# Fitting a nanobody to a YopX family protein

A surface that mixes hydrocarbon with charge poses a chemical problem: a binder must cover the nonpolar groups while replacing the hydrogen bonds that nearby polar groups make with water. This site on a YopX family protein from Fusobacterium is such a surface, with nonpolar side chains on strands and a helix, and acidic residues among and around them. All structures and outcomes here are computed predictions, not measurements, and real binding may differ.

Target sequence: MKYRVWDKVKRRFADNIVLDKDGDLIEFYQGTSDWTYLTPGECVDRYLISMCSLCKDEREQYIYEGDLVRIDSERPLYTVTYEEGKFLLQNDENAVLHDLFEFYPFQLKKVGNIYQN

Starting nanobody (VHH): QVQLVESGGGSVQAGGSLRLSCAASGKTSSIRTMGWFRQAPGKEREGVAALLRIGGTTYYADSVKGRFTVSLDNAKNTVYLQMNSLKPEDTALYYCAANNQYFLGLRYPAYYQYWGQGTQVTVSA

Backbone model:
Amino acid sequence: MKYRVWDKVKRRFADNIVLDKDGDLIEFYQGTSDWTYLTPGECVDRYLISMCSLCKDEREQYIYEGDLVRIDSERPLYTVTYEEGKFLLQNDENAVLHDLFEFYPFQLKKVGNIYQN
Amino acid sequence: QVQLVESGGGSVQAGGSLRLSCAASGKTSSIRTMGWFRQAPGKEREGVAALLRIGGTTYYADSVKGRFTVSLDNAKNTVYLQMNSLKPEDTALYYCAANNQYFLGLRYPAYYQYWGQGTQVTVSA
Repeated sequence: MKYRVWDKVKRRFADNIVLDKDGDLIEFYQGTSDWTYLTPGECVDRYLISMCSLCKDEREQYIYEGDLVRIDSERPLYTVTYEEGKFLLQNDENAVLHDLFEFYPFQLKKVGNIYQN
Repeated sequence: QVQLVESGGGSVQAGGSLRLSCAASGKTSSIRTMGWFRQAPGKEREGVAALLRIGGTTYYADSVKGRFTVSLDNAKNTVYLQMNSLKPEDTALYYCAANNQYFLGLRYPAYYQYWGQGTQVTVSA
């Protein structure tokens, strides 16, 4: 399972926050093997987890839920979403919805994500 | 709004099996985690099993590992709990739960946003 954790307070992806064997979030203290369970408020109010599709873009970078991508170098921008068991490319302006797995990596360019804008 | 409806509870003898179902309806596209909790009389609600919709990662309480299996049918928006080798200590009211977050495993039932009304499982010696 591949994922990333957005820290809404620090406005960056966290590198010390992981899911434990029971699906709960733990925080590792910097420079140590010590850790603690995050409090309930910290789990729901601060951190956002996005899952990797395991698909890659033209630069061999993994595409995650919440990424912004272009198809075939065209202007429309798509958000990577997950609905009904599928990763989708969604553009609300033209009401277009694609299955992410319909595309080869060379057709996809990751240009950002919904968290850092 | 999401609604969860459990079914499949009942009575069995120790060593028996049951399969619980939880059908989700309403605005289900945002759900990321689904799971099963249980509450025996006089005890706190405890996590049994949970599943992430993306990738199908599953989590189990140590007391049920190897005996219970959680699974998802995305086409039907239904999560299942296959309960094998049942023991009297598995007797409880079993609840289906769901949430829009990935990190609500088994530790914090209070953070699950949606709950079913529960289905009774009774295991006799």

Residues are numbered sequentially along each chain, without an antibody numbering scheme. In the starting design, the binder's CDR3 loop sets Tyr102 and Phe103 against target residues including Leu25, Ile49 and Met51, then runs along target residues 22 to 24. In CDR2, Ile54 meets the target's Met51, Tyr82 and Phe87, while Arg32 of CDR1 pairs with the target's Glu65. This design is the first running best, and each candidate is made from the running best and compared with it.

## 1. Y59L

The edit Y59L, in CDR2, leaves predicted affinity about the same. The binder's Tyr59 lies across the target's Lys21, Asp22 and Gly23, whereas the smaller leucine reaches only Asp22. Elsewhere, binder Phe103 loses some packing while Gln101 and Tyr111 gain hydrogen bonds to the target backbone. These shifts may offset one another, and the edit is not kept.

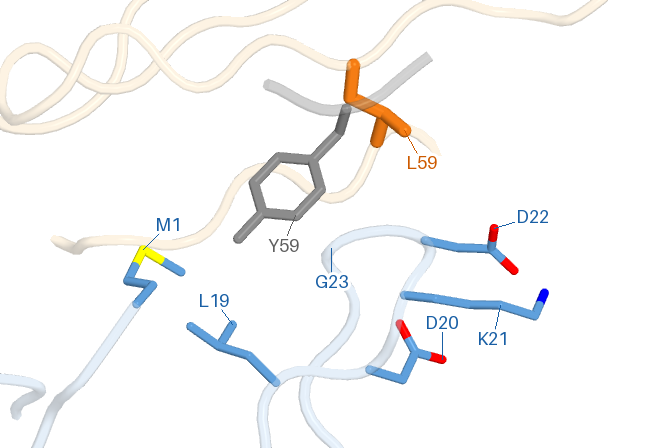
Y59L, with the old side chain in gray, the new one in orange and target residues, including Lys21, Asp22 and Gly23, in blue. The close-ups each come from a single predicted structure, whose polar contacts are dashed; some don't hold up in repeat predictions, and the text doesn't count them.

## 2. L106F

With L106F in CDR3, predicted affinity hardly moves. Binder Leu106 makes a main-chain hydrogen bond with the target's Asp22, but phenylalanine only grazes the target's Asp24. The binder's neighboring Arg107 also loses its packing and backbone hydrogen bond with Asp24. These contacts appear dispensable, but the larger ring brings no benefit, so leucine stays.

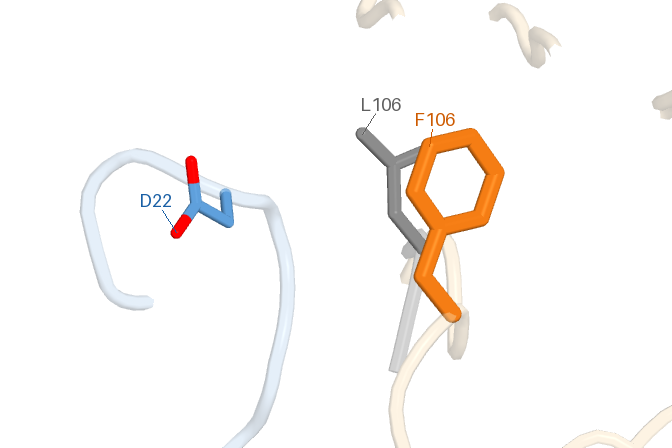
L106F beside the target's Asp22.

## 3. L104E

Predicted affinity decreases with the CDR3 edit L104E. Binder Leu104 only brushes the target's Gly23, Asp24 and Val44, and glutamate retains just a faint contact with Gly23. Binder residues 105 to 107 lose backbone hydrogen bonds to the target's Asp22 and Asp24. A plausible cause is that the new carboxylate is repelled by these aspartates and displaces the loop. The candidate is dropped.

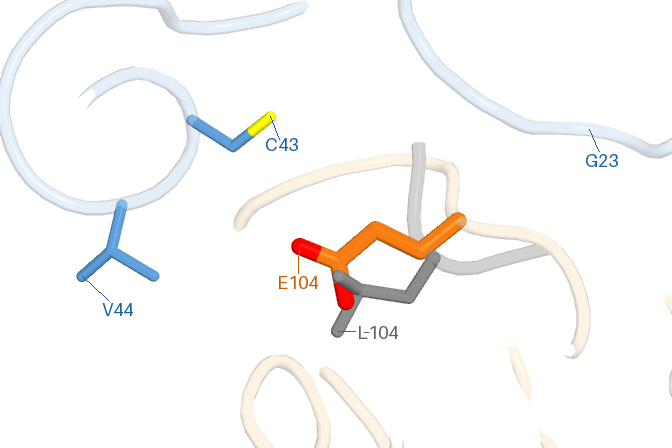
L104E with the target's Gly23, Cys43 and Val44.

## 4. Y102K

The CDR3 edit Y102K decreases predicted affinity. Binder Tyr102 does two jobs, resting against the target's Ile49, Met51 and Glu65 and hydrogen bonding to that glutamate. Lysine could in principle pair with Glu65, but it lacks the broad face of a ring. This candidate cannot be placed reliably on the target, so lost packing is only an inferred explanation. Tyrosine is retained.

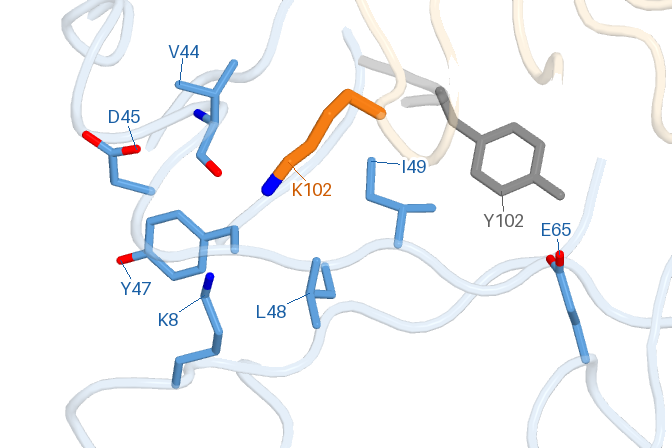
Y102K laid onto the earlier design's pose, near target residues including Ile49 and Glu65.

## 5. G105K

Predicted affinity also decreases for G105K. In the running best, Gly105 of CDR3 uses its backbone to hydrogen bond with the target's Gly23 and Asp24. The lysine candidate has no dependable binding geometry, despite the acidic residues nearby. Glycine permits close approach and unusual backbone angles, either of which a long side chain might prevent. The edit is discarded.

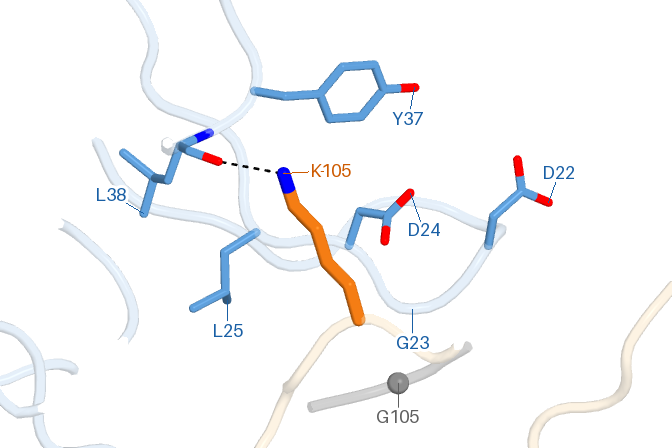
G105K near target residues including Gly23, Asp24 and Tyr37.

## 6. Y102L

The candidate carrying Y102L shows a decrease in predicted affinity, and its position on the target is uncertain. Leucine preserves the nonpolar character that suits the target's Ile49 and Met51, but it is shorter than tyrosine, is not flat, and has no hydroxyl for the target's Glu65. Hydrophobicity alone seems insufficient here, and the starting design remains the running best.

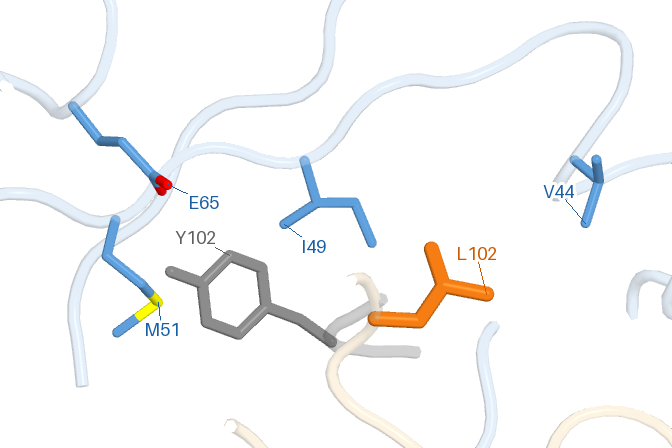
Y102L with the target's Val44, Ile49, Met51 and Glu65.

## 7. Y102E

With Y102E, predicted affinity decreases, and no trustworthy arrangement of the complex emerges. In the tyrosine's place, glutamate would bring negative charge beside the target's Glu65 and against its nonpolar Ile49 and Met51. The edit is not kept. Since basic, aliphatic and acidic replacements all fall short, the position probably benefits from tyrosine's ring, its hydroxyl or both.

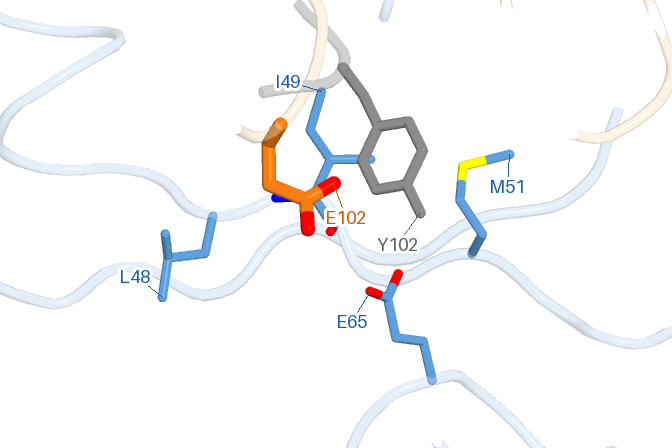
Y102E with the target's Leu48, Ile49, Met51 and Glu65.

## 8. I54V

Predicted affinity increases with I54V in CDR2. Valine is one carbon smaller than isoleucine, yet it nestles against the same target residues, Met51, Tyr82 and Phe87. Elsewhere, binder Tyr111 gains contact with the target's Cys43, and binder Phe103 loses contact with the target's Val44. The smaller branched side chain may fit more comfortably, though the contacts do not clearly explain the gain. This candidate becomes the running best.

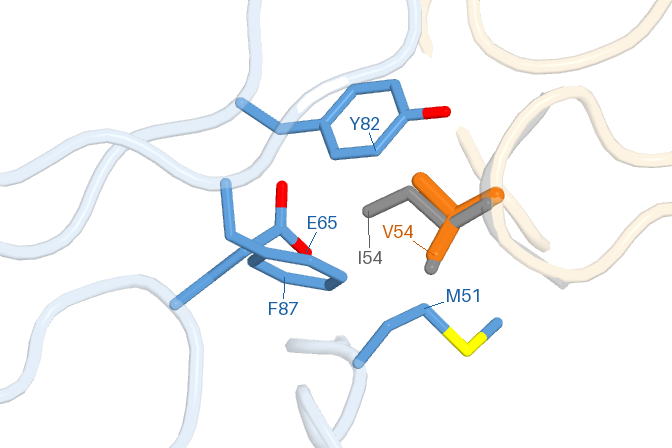
I54V among the target's Met51, Glu65, Tyr82 and Phe87.

## 9. L104S

Adding L104S produces a large increase in predicted affinity. In the running best, binder Leu104 engages the target through a main-chain hydrogen bond with Gly23. Serine keeps this bond, sits closely against Gly23, and adds hydrogen bonds to the backbone of the target's Asp22 and Gly23. A small, neutral hydroxyl side chain seems well matched to these peptide groups, offering polarity without the charge of glutamate.

The effects spread. Binder Gln101 gains hydrogen bonds to the target backbone at Cys43 and Tyr47, and binder Arg32 trades its salt bridge with Glu65 for a bond to the backbone of the target's Ile49. Binder Gly105 gives up its bond with Gly23, and Tyr59 its contact with the target's Lys21. The running best now carries I54V/L104S.

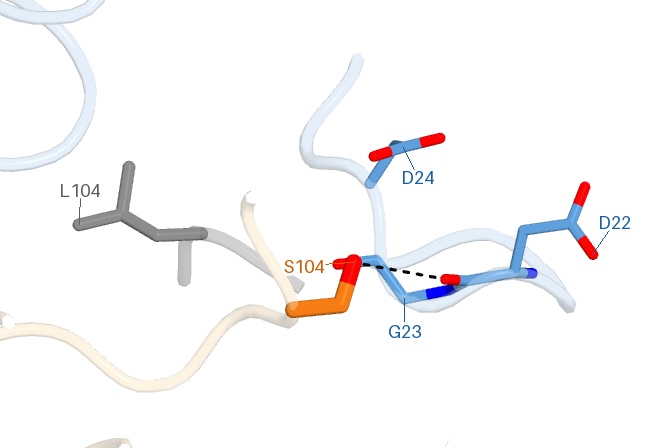
L104S beside the target's Asp22, Gly23 and Asp24.

## 10. T57N

The CDR2 edit T57N leaves predicted affinity essentially unchanged. Binder Thr57 scarcely reaches the target's Met1, while asparagine lies firmly against it. A polar amide may gain little from touching methionine, which illustrates that an added contact need not be a useful one. Threonine stays.

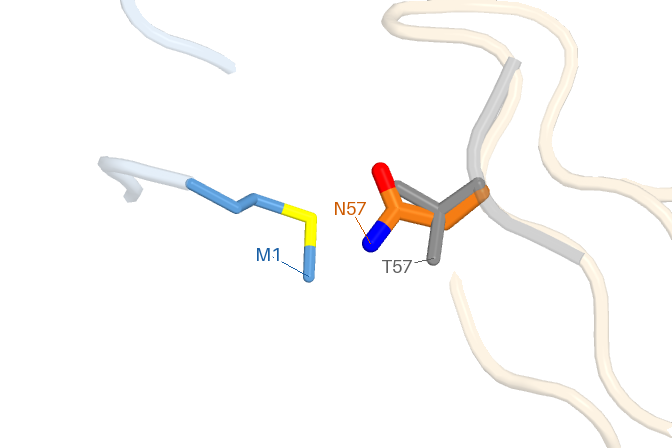
T57N next to the target's Met1.

## 11. F103D

Predicted affinity decreases sharply with F103D in CDR3. The ring of binder Phe103 lies against Leu25 on a target strand and Cys43 on a target helix. Aspartate would remove that nonpolar cover and put a charge where water is likely to be excluded. The candidate has no reliable modelled position, so this reasoning rests on the old contacts. The edit is rejected.

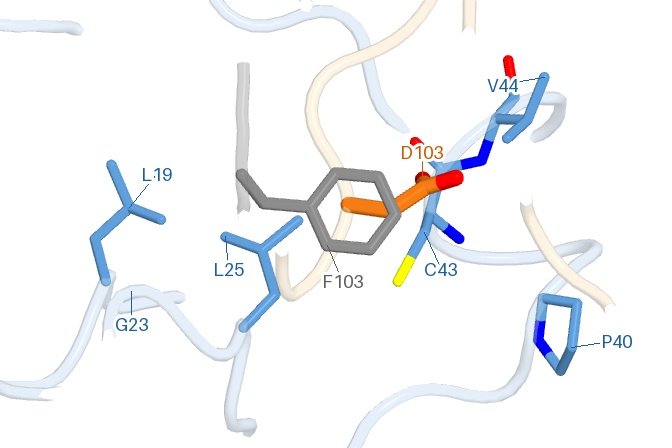
F103D laid onto the earlier design's pose, among target residues including Leu25, Cys43 and Val44.

## 12. S29G

Predicted affinity holds steady with S29G in CDR1. Binder Ser29 leans on the target's Glu83, and glycine makes no consistent contact with the target. The serine contact therefore appears to contribute little. The running best is unchanged.

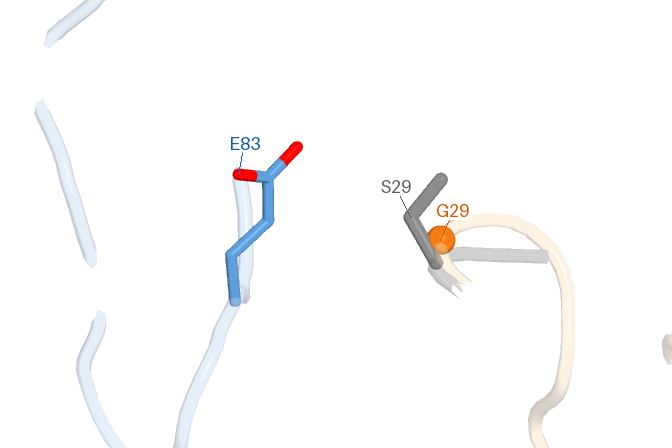
S29G near the target's Glu83.

## 13. S104F

The edit S104F decreases predicted affinity. Phenylalanine keeps the main-chain bond with the target's Gly23 and extends its packing to the target's Met1 and Leu19, but it cannot make serine's side-chain hydrogen bonds. Binder Gln101 loses its bond to the target's Cys43, and binder Arg32 returns from the Ile49 backbone to its salt bridge with Glu65. The added nonpolar contact apparently does not repay the loss of a close polar fit, so serine is retained.

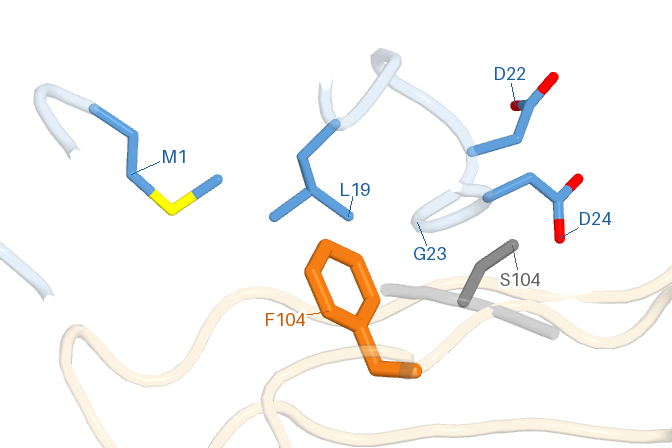
S104F with target residues including Met1, Leu19, Asp22 and Gly23.

## 14. Q101L

A large decrease in predicted affinity follows the CDR3 edit Q101L. Binder Gln101 hydrogen bonds to the target backbone at Cys43, Tyr47 and Ile49, and fits against Cys43 and Ile49. Leucine is similar in size, but it has no amide to donate or accept hydrogen bonds, and it merely skims the target's Val44. Losing this network is the likely cause, and the return of binder Arg32's salt bridge does not compensate. Glutamine stays.

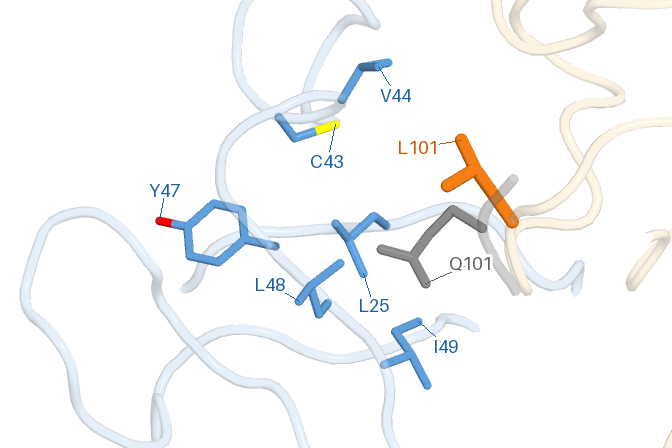
Q101L among target residues including Cys43, Val44, Tyr47 and Ile49.

## 15. F103E

With F103E, predicted affinity decreases steeply. The packing of binder Phe103 against the target's Leu25 and Cys43 gives way to a complex too uncertain to interpret. Glutamate reaches farther than aspartate, yet both fare badly, which suggests that a carboxylate of either length is a poor substitute for the ring. The candidate is set aside.

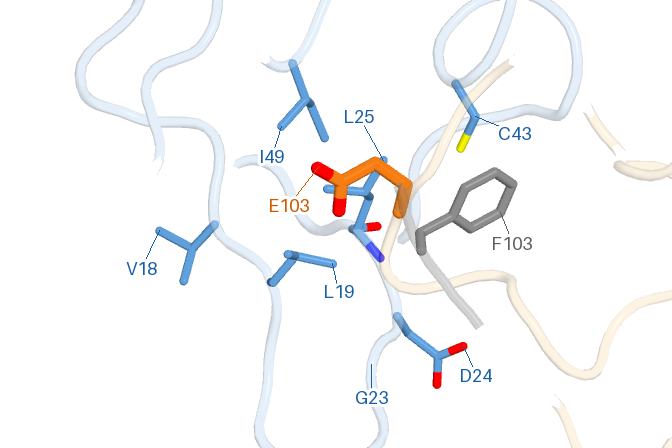
F103E laid onto the earlier design's pose, with target residues including Leu25, Cys43 and Ile49.

## 16. A110L

The CDR3 edit A110L makes no appreciable difference to predicted affinity. Alanine and leucine both make only glancing contact with the target's Pro40, so the extra hydrocarbon seems to find nothing to cover. Binder Arg32 loses its hydrogen bond to the target's Ile49 backbone without evident cost. The edit is not carried forward.

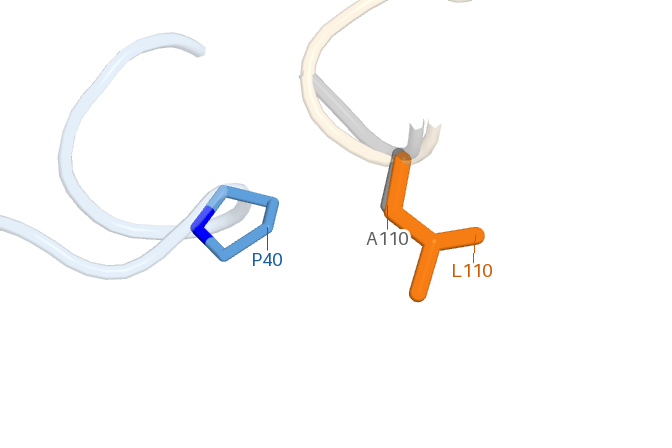
A110L beside the target's Pro40.

## The final design and what the target wants

The best design overall is I54V/L104S. Its predicted affinity is far higher than that of the starting nanobody, and its interface is modelled with confidence.

Final sequence: QVQLVESGGGSVQAGGSLRLSCAASGKTSSIRTMGWFRQAPGKEREGVAALLRVGGTTYYADSVKGRFTVSLDNAKNTVYLQMNSLKPEDTALYYCAANNQYFSGLRYPAYYQYWGQGTQVTVSA

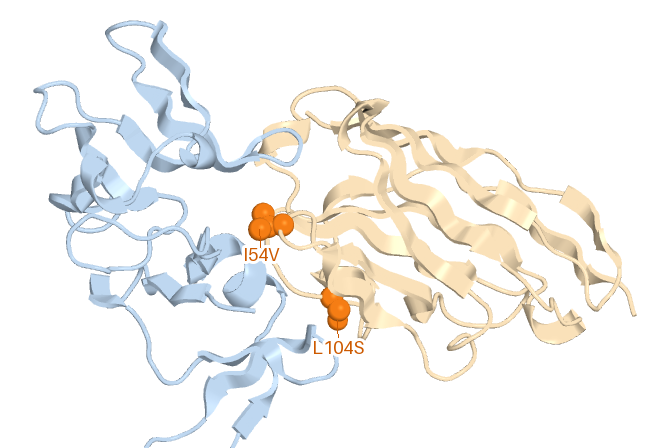
The whole final complex, with the target in pale blue, the binder in pale orange and the side chains changed by I54V/L104S as orange spheres.

The predictions favor an interface built on binder residues 101 to 104, where two aromatic side chains lie between two neutral polar ones. Gln101 supplies an amide for the target backbone at Cys43, Tyr47 and Ile49. Tyr102 covers the target's Ile49 and Met51 while bonding to Glu65, and Phe103 covers its Leu25 and Cys43, although only acidic replacements test that ring. At position 104, a small hydroxyl side chain suits the target backbone at Asp22 and Gly23 better than leucine, phenylalanine or glutamate. In CDR2, valine is preferred to isoleucine at position 54, against the target's Met51, Tyr82 and Phe87.

The predictions disfavor acidic side chains at binder positions 102 to 104, lysine in place of Tyr102 or Gly105, and purely nonpolar replacements for the hydrogen-bonding side chains at 101, 102 and 104. The edits tried at 29, 57, 59, 106 and 110 matter little. Although the site is acidic, the modelled preference is for uncharged side chains that cover its nonpolar patches and hydrogen bond to its backbone.